# Design review: a minibinder for a YokE-like PH domain protein

The starting design is a helical, 79-residue minibinder modelled against a YokE-like PH domain-containing protein from Bacilli. All structures and binding outcomes here are computer predictions, not measurements.

Target: MAKIDKLKEQAIAHLDPNETVFATVMGAYETKTMGHETLRNGVFLATDKRIFFYGKRTFGYDSEMFPYENISSLEMGKGFMGHKISFFASGNKVKMKYIQQGDVQKFIEHVKSSIGKKSTAEQVNTTPTNDSVVDEIKKFAELKEQGILSEEEFQAKKKQLLGI

Starting design: DEDENESSQDYLARLLLRALNRYKRYLRERGDEEELRKVEEVERKLEREHRGGEYFSGRLIRELDRIFDRFEERLKRDQ

Structure prediction before any mutation:
Amino acid sequence: MAKIDKLKEQAIAHLDPNETVFATVMGAYETKTMGHETLRNGVFLATDKRIFFYGKRTFGYDSEMFPYENISSLEMGKGFMGHKISFFASGNKVKMKYIQQGDVQKFIEHVKSSIGKKSTAEQVNTTPTNDSVVDEIKKFAELKEQGILSEEEFQAKKKQLLGI
Amino acid sequence: DEDENESSQDYLARLLLRALNRYKRYLRERGDEEELRKVEEVERKLEREHRGGEYFSGRLIRELDRIFDRFEERLKRDQ
């Protein structure tokens, strides 16, 4: 089973029970956490409701969701290292690059269709749960261990997430 | 052969190292020692960050992007 298919299977477990995946791409997801840029490998799933990012960690996973009603300015490019996909989600630019696996054309076509044809969708608010808070703290601890975040930055964010 | 148990970070590191090795081979064939040293320095940074954790830093990302842009430009000129 190819790596993209294994990641897709793991990601599907986090979707709604009747949610359908129309296309998957695998690449390097670029994120900014407390002003610090990082790059990690994962998949974008284009579903009937959203773009869903899933990236496996040594211990746990990273995920993000981008409902189509919050997405604009979808762009695709191709370079030496593979495809690049970018879009704006609620005013923030989201990027994946080094895409060398997955049907990029099918992904783009579905997302463009979904942005243009979904006229009314209730905005899904992303509200942290207790499990989500613990996972975020672990992510920040890993960034601190790597030297990307300082101890002070980590402790400040940890207190914020725990409400203390 | 590629291992099915390879982590996402290991996959990304291997993909990047393959591209850097292609560029190093290109540069050695042409005797461009100055650029070769620059690529080797970035390669060492990549290997250190790969050993150090689950994420690559934005500084390394930008260095890699500049390296790959230069390689692409040279390949276009050779055509």

Binder helix 1 lays Tyr11, Leu12, Leu15 and Leu16 across a surface that includes target Met26, Leu39, Met81 and Tyr98. Helix 3 runs from target Glu37 to Phe80, and the loop before it lies beside target Arg40 and Thr58. The two chains also meet near their N-termini.

Each design is compared with its parent, the best design up to that point. Residues belong to the binder unless marked as the target's.

## p.Gly53Tyr/p.Leu75Met

Loop residue Gly53 grazes target Gln146, while Leu75 in helix 3 rests against target Phe80. Predicted affinity is essentially unchanged, and the parent stays. Tyr53 finds no lasting partner and Met75 keeps the same contact, suggesting that either hydrophobic side chain serves at position 75.

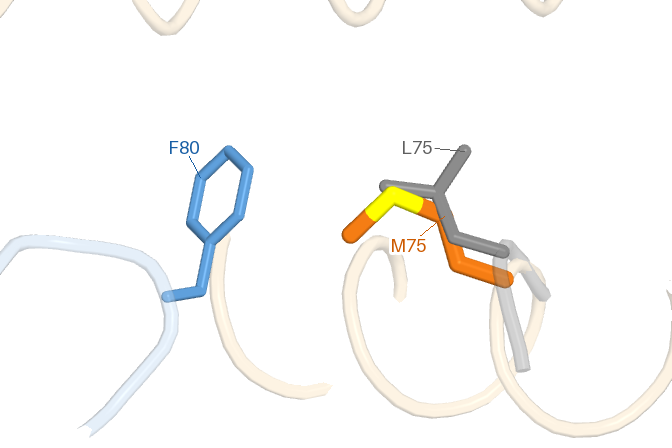
The p.Leu75Met swap beside target Phe80, with the old side chain gray, the new one orange and the target blue. The close-ups each come from a single predicted structure, whose polar contacts are dashed; a bond that most other predictions lack is treated as absent in the text.

## p.Leu16Pro/p.Ile61Lys/p.Arg62Glu

Leu16 touches target Tyr98. In helix 3, Ile61 covers target Thr38 and Leu39, and Arg62 forms a salt bridge with target Glu37. The predicted loss is large, with no reliable placement of the binder. Each swap is suspect: proline disrupts helices, lysine brings charge to a packing site, and glutamate would repel arginine's former partner.

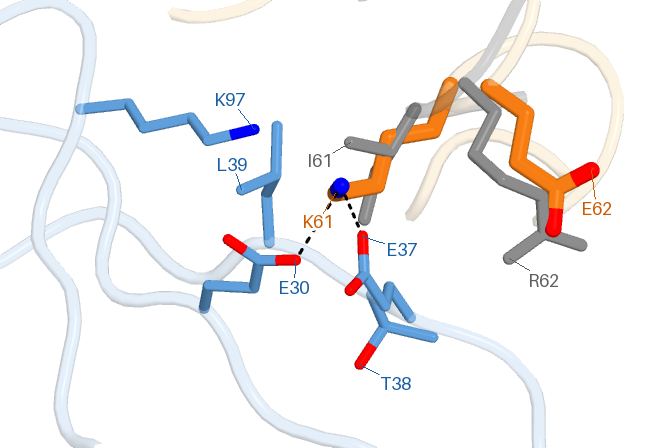
The p.Ile61Lys/p.Arg62Glu swaps near target Glu37, Thr38 and Leu39.

## p.Tyr11Phe/p.Leu12Phe

Tyr11 lies against target Lys3, Met26 and Asn41 and hydrogen-bonds to target Gln101. Leu12 meets target Leu39, Arg40 and Asn41. This design ranks far lower. Phe11 keeps only target Lys3 and Met26, while Phe12 trades target Arg40 for Ala28 and Tyr98, and Leu15 leaves target Met81. The missing hydroxyl, the added bulk at position 12, or both may unsettle helix 1.

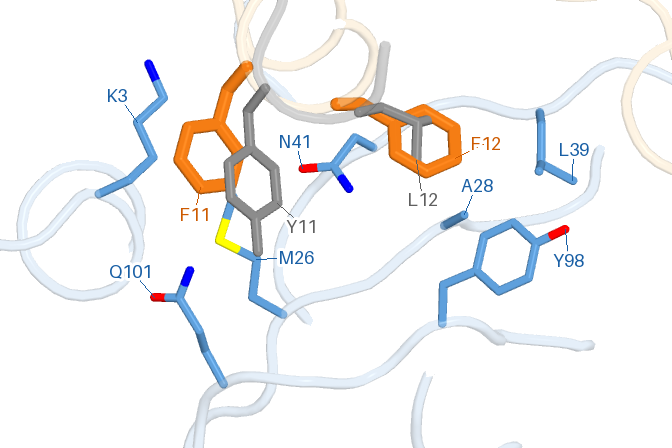
The p.Tyr11Phe/p.Leu12Phe swaps among target Met26, Leu39, Asn41 and Gln101.

## p.Glu54Leu/p.Tyr55Phe

In the loop, Glu54 hydrogen-bonds to target Thr58. Tyr55 bonds to target Asp62 and touches target Thr38, Arg40, Leu143 and Gln146. The predicted effect is neutral, so neither swap is kept. Leu54 disengages and Phe55 retains only target Thr38 and Arg40, which suggests that the lost hydrogen bonds contribute little.

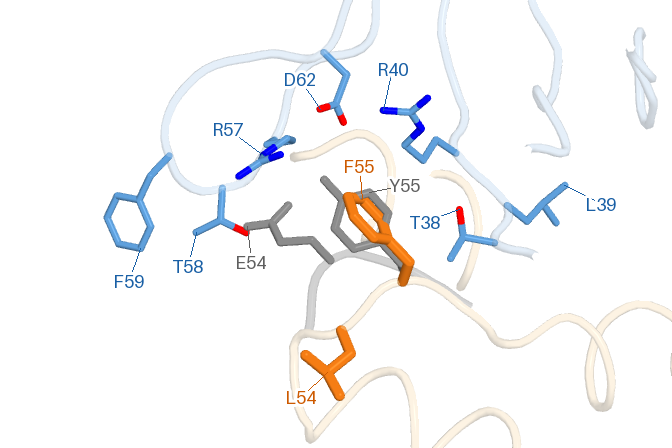
The p.Glu54Leu/p.Tyr55Phe swaps near target Arg40, Thr58 and Asp62.

## p.Glu54Phe/p.Phe56Asp/p.Asp65Ser

Glu54 contacts target Thr58, and Phe56 pairs backbone to backbone with target Leu39. Asp65 in helix 3 bonds to target Lys97 and Tyr98, close to the like charge of target Glu30. Predicted affinity decreases. The binder shifts, positions 54 and 56 disengage, and Ser65 merely touches target Tyr98. New salt bridges farther along helix 3 apparently fail to compensate.

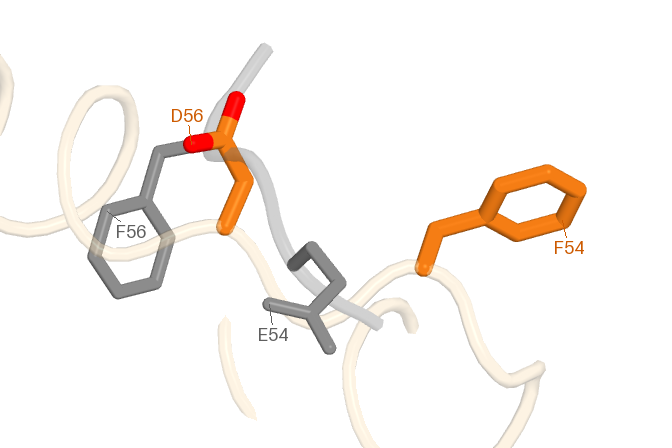
The p.Glu54Phe/p.Phe56Asp swaps, with the old binder overlaid on the new pose.

## p.Glu4Pro/p.Glu49Gln

The backbone of Glu4, in the N-terminal tail, hydrogen-bonds to target Lys6, while Glu49 in helix 2 has no stable partner. The design ranks about level with the parent, which stays. Pro4 now leans on that lysine, perhaps replacing the bond with comparable packing, and Gln49 remains unengaged.

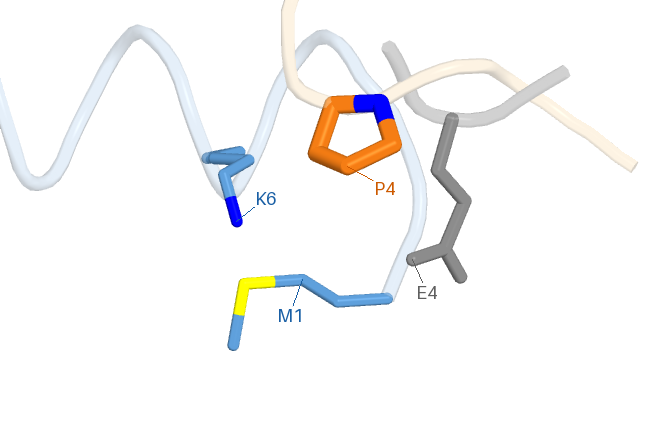
The p.Glu4Pro swap beside target Met1 and Lys6.

## p.Asp1Asn/p.Ala19Gly

Asp1 makes no lasting contact, and Ala19 in helix 1 touches target Met81. The predicted effect is positive, and both swaps carry forward. Asn1 stays free, and Gly19 only brushes target Phe80 and Met81. Glu72 gains a hydrogen bond to the backbone of target Phe80, while Gly58 loses its bond to target Glu37. Removing the methyl group may let the helices settle differently, though the contacts offer no clear explanation.

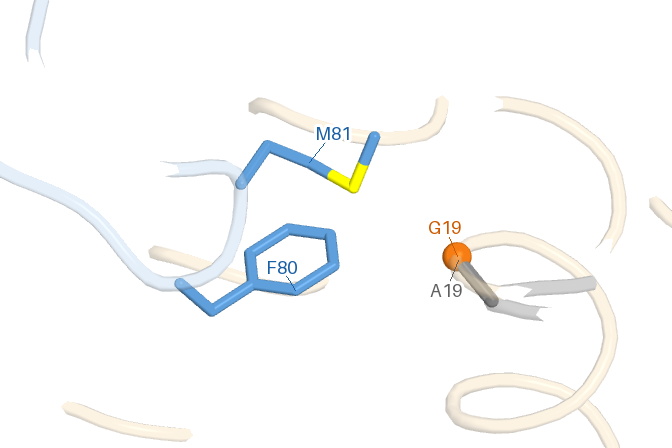
The p.Ala19Gly swap beside target Phe80 and Met81.

## p.Tyr55Gln/p.Phe68Arg/p.Glu72Lys

Tyr55 rests on target Arg40. In helix 3, Phe68 nestles among target Phe80, Met81 and Tyr98, and Glu72 meets target Gly79 and Phe80. The combination is computed to be strongly unfavorable and yields no trustworthy pose. Arginine in a hydrophobic cluster is a plausible cause, but the other swaps may contribute.

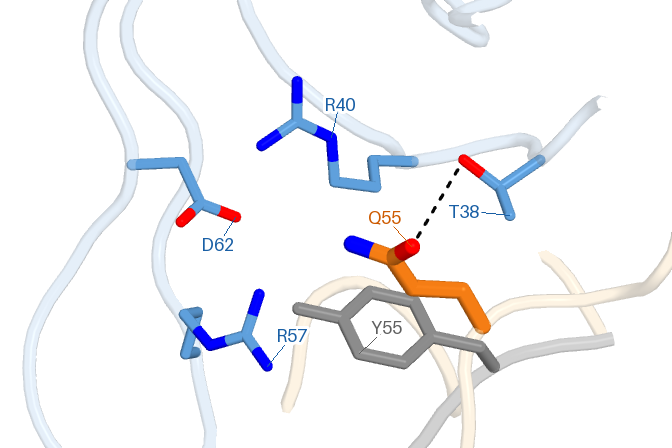
The p.Tyr55Gln swap near target Arg40, Arg57 and Asp62.

## p.Asn5Tyr/p.Tyr11Leu/p.Phe71Tyr

Asn5 in the tail hydrogen-bonds to target Lys56, Tyr11 holds its starting contacts, and Phe71 in helix 3 touches target Phe80. The result is a predicted loss. Tyr71 preserves its contact, but Tyr5 disengages and Leu11 gives up target Asn41 and Gln101. Phe11 loses the same partners, hinting that tyrosine's reach and hydroxyl matter.

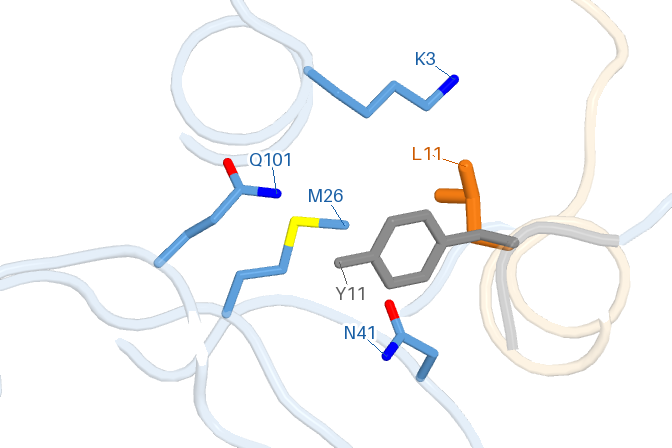
The p.Tyr11Leu swap among target Lys3, Met26, Asn41 and Gln101.

## p.Arg22Lys/p.Ile61Arg

Arg22 in helix 1 lies against target Phe80, and Ile61 against target Glu37, Thr38 and Leu39. This design ranks lower. Lys22 loses its contact, while Arg61 forms salt bridges with target Glu30 and Glu37 but approaches target Lys97. Repulsion, the cost of burying charge or lost packing may outweigh the new bridges.

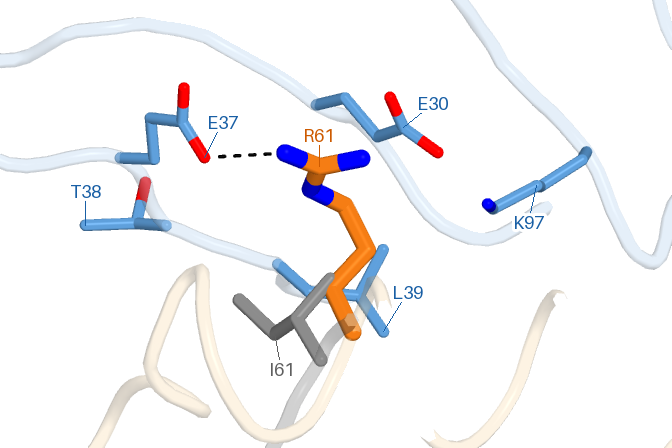
The p.Ile61Arg swap near target Glu30, Glu37, Leu39 and Lys97.

## p.Glu2Asp/p.Glu4Pro/p.Gln9Glu

Glu2 is unengaged, Glu4 skims target Lys6, and Gln9 in helix 1 just reaches target Leu39. Predicted affinity increases, making this the new parent. Asp2 bonds to the backbone of target Lys3, Pro4 contacts target Met1 and Lys6, and Glu9 lies along target Arg57 while bonding to target Thr58. Since Pro4 appears in an earlier neutral design, the two acidic residues, both with basic neighbors, seem the likelier contributors.

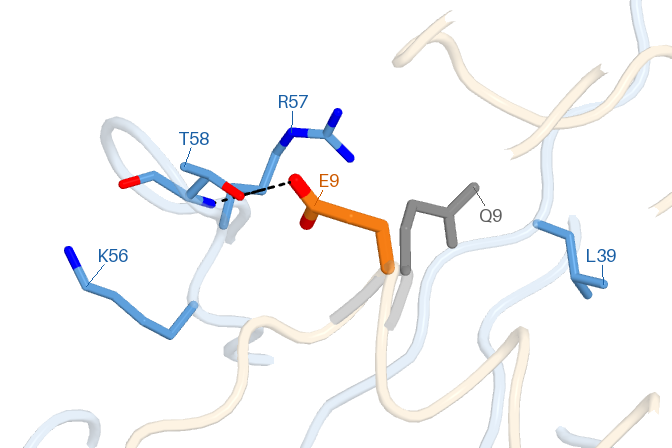
The p.Gln9Glu swap near target Leu39, Arg57 and Thr58.

## p.Glu9Asp/p.Tyr55Glu

Glu9 engages target Arg57 and Thr58, and Tyr55 meets target Arg40, Arg57 and Asp62. The ranking hardly moves, and the parent is retained. Asp9 and Glu55 form salt bridges with target Arg57 and Arg40, respectively. On this basic patch, charge pairing seems able to replace packing and hydrogen bonds.

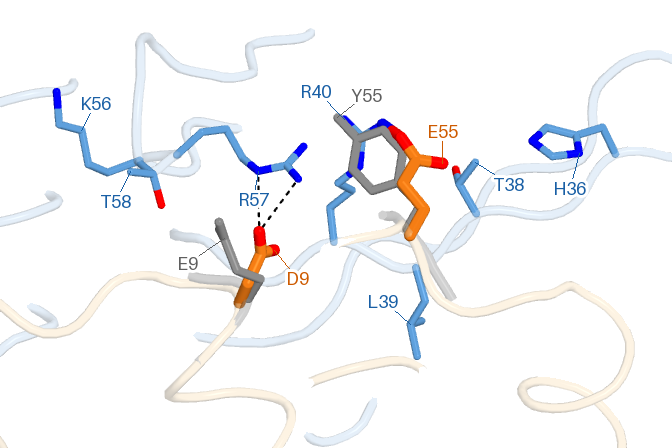
The p.Glu9Asp/p.Tyr55Glu swaps near target Arg40, Arg57 and Thr58.

## p.Arg51Gly/p.Asp65Tyr

Loop residue Arg51 has no regular partner, and Asp65 pairs with target Lys97 while sitting near target Glu30. There is a predicted gain, and both swaps are kept. Gly51 stays free, whereas Tyr65 lies against both target residues and hydrogen-bonds to the glutamate. Leu12 also gains target Ala28 and Arg40. Less repulsion and more packing probably repay the lost salt bridge.

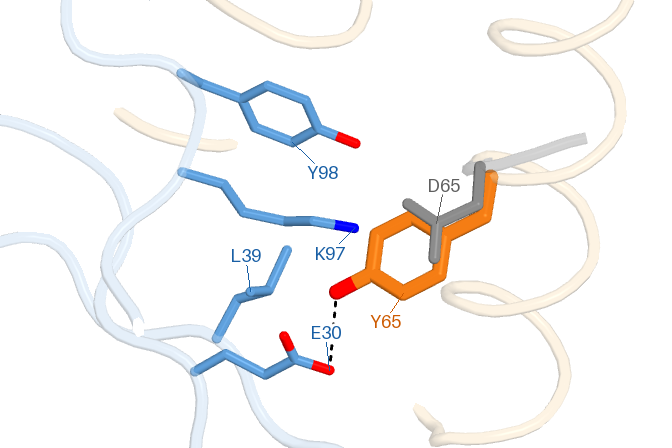
The p.Asp65Tyr swap beside target Glu30, Lys97 and Tyr98.

## p.Ser8Tyr/p.Glu72Asn

Ser8, early in helix 1, hydrogen-bonds to the backbone of target Asn41. Glu72 bonds to target Phe80 and touches target Gly79. The predicted effect is negative. Asn72 keeps its hydrogen bond, but Tyr8 loses serine's and spreads onto target Lys3, Leu7 and Lys56. Pro4 and Asn5 lose contacts, so the larger ring may be displacing the tail.

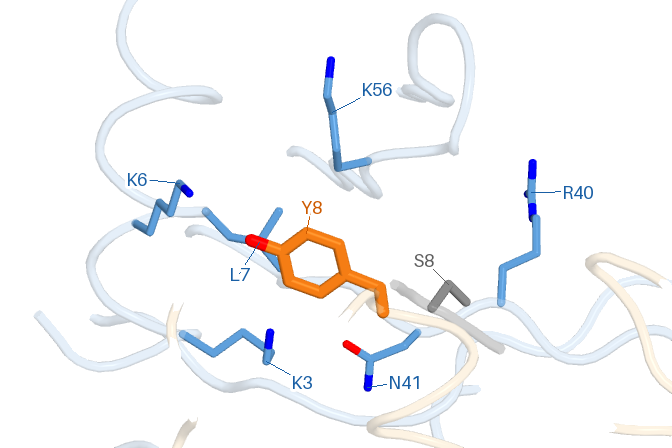
The p.Ser8Tyr swap among target Lys3, Leu7, Asn41 and Lys56.

## p.Arg22Glu/p.Phe68Leu

Arg22 and Phe68 both touch target Phe80, and Phe68 also reaches target Met81 and Tyr98. The pair is computed to be unfavorable. Glu22 scarcely reaches its partner, Leu68 keeps only target Met81, and Leu16 leaves target Tyr98. Thinner packing around the target's aromatic rings is the likely cost.

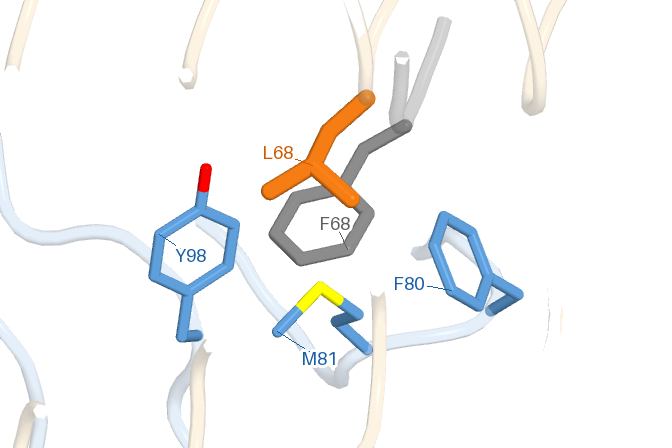
The p.Phe68Leu swap beside target Phe80, Met81 and Tyr98.

## p.Pro4Glu/p.Tyr65Asp

Both swaps restore starting residues. Pro4 contacts target Met1 and Lys6, and Tyr65 contacts target Glu30 and Lys97. Predicted affinity decreases. Glu4 regains its backbone bond, but Asp2 loses target Lys3 and Gln101. Asp65 bonds to target Lys97 and Tyr98 yet again faces target Glu30. This fits a preference for tyrosine at position 65, although the loosened tail may share responsibility.

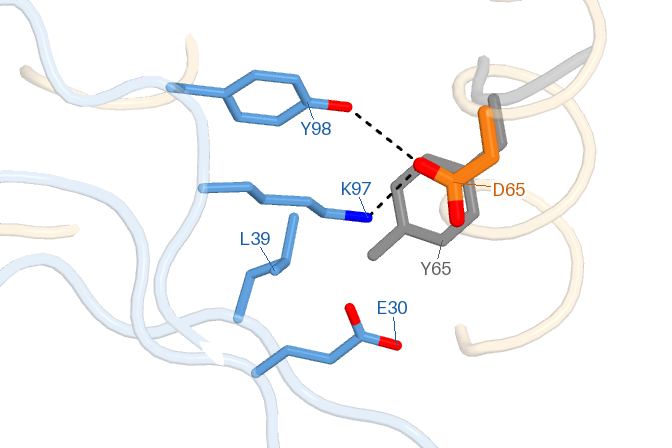
The p.Tyr65Asp swap beside target Glu30, Lys97 and Tyr98.

## The final design and the target's preferences

The best design is p.Asp1Asn/p.Glu2Asp/p.Glu4Pro/p.Gln9Glu/p.Ala19Gly/p.Arg51Gly/p.Asp65Tyr. It ranks far higher than the start, with a confidently predicted interface.

Final design: NDDPNESSEDYLARLLLRGLNRYKRYLRERGDEEELRKVEEVERKLEREHGGGEYFSGRLIRELYRIFDRFEERLKRDQ

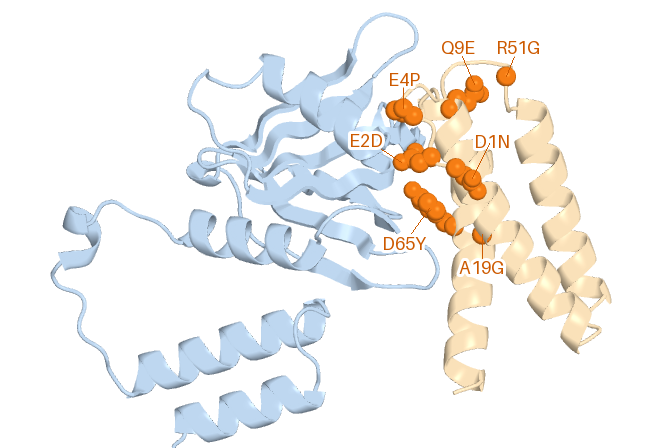
The final complex, with the target pale blue, the binder pale orange and side chains that differ from the start as orange spheres.

Because every design combines swaps, preferences at single positions remain inferences. The predictions favor a hydrophobic core: leucines at 12, 15 and 16 and Ile61 over target Leu39, Met81 and Tyr98, with Phe68, Phe71, Arg22 and leucine or methionine at 75 around target Phe80.

Around that core, they favor a small hydrogen-bonding Ser8 and an aromatic Tyr11 at target Asn41, Arg62 opposite target Glu37, and a neutral Tyr65 against target Glu30 and Lys97. Asp2 and Pro4 suit the target's N-terminus, position 9 accepts either acid, and positions 54 and 55 tolerate some variety.

The predictions argue against proline within helix 1, added bulk at 8 or 12, a smaller side chain at 68, and positive charge at 61 or 68. Extra salt bridges do not by themselves bring a predicted gain, so the core packing is the first thing to preserve.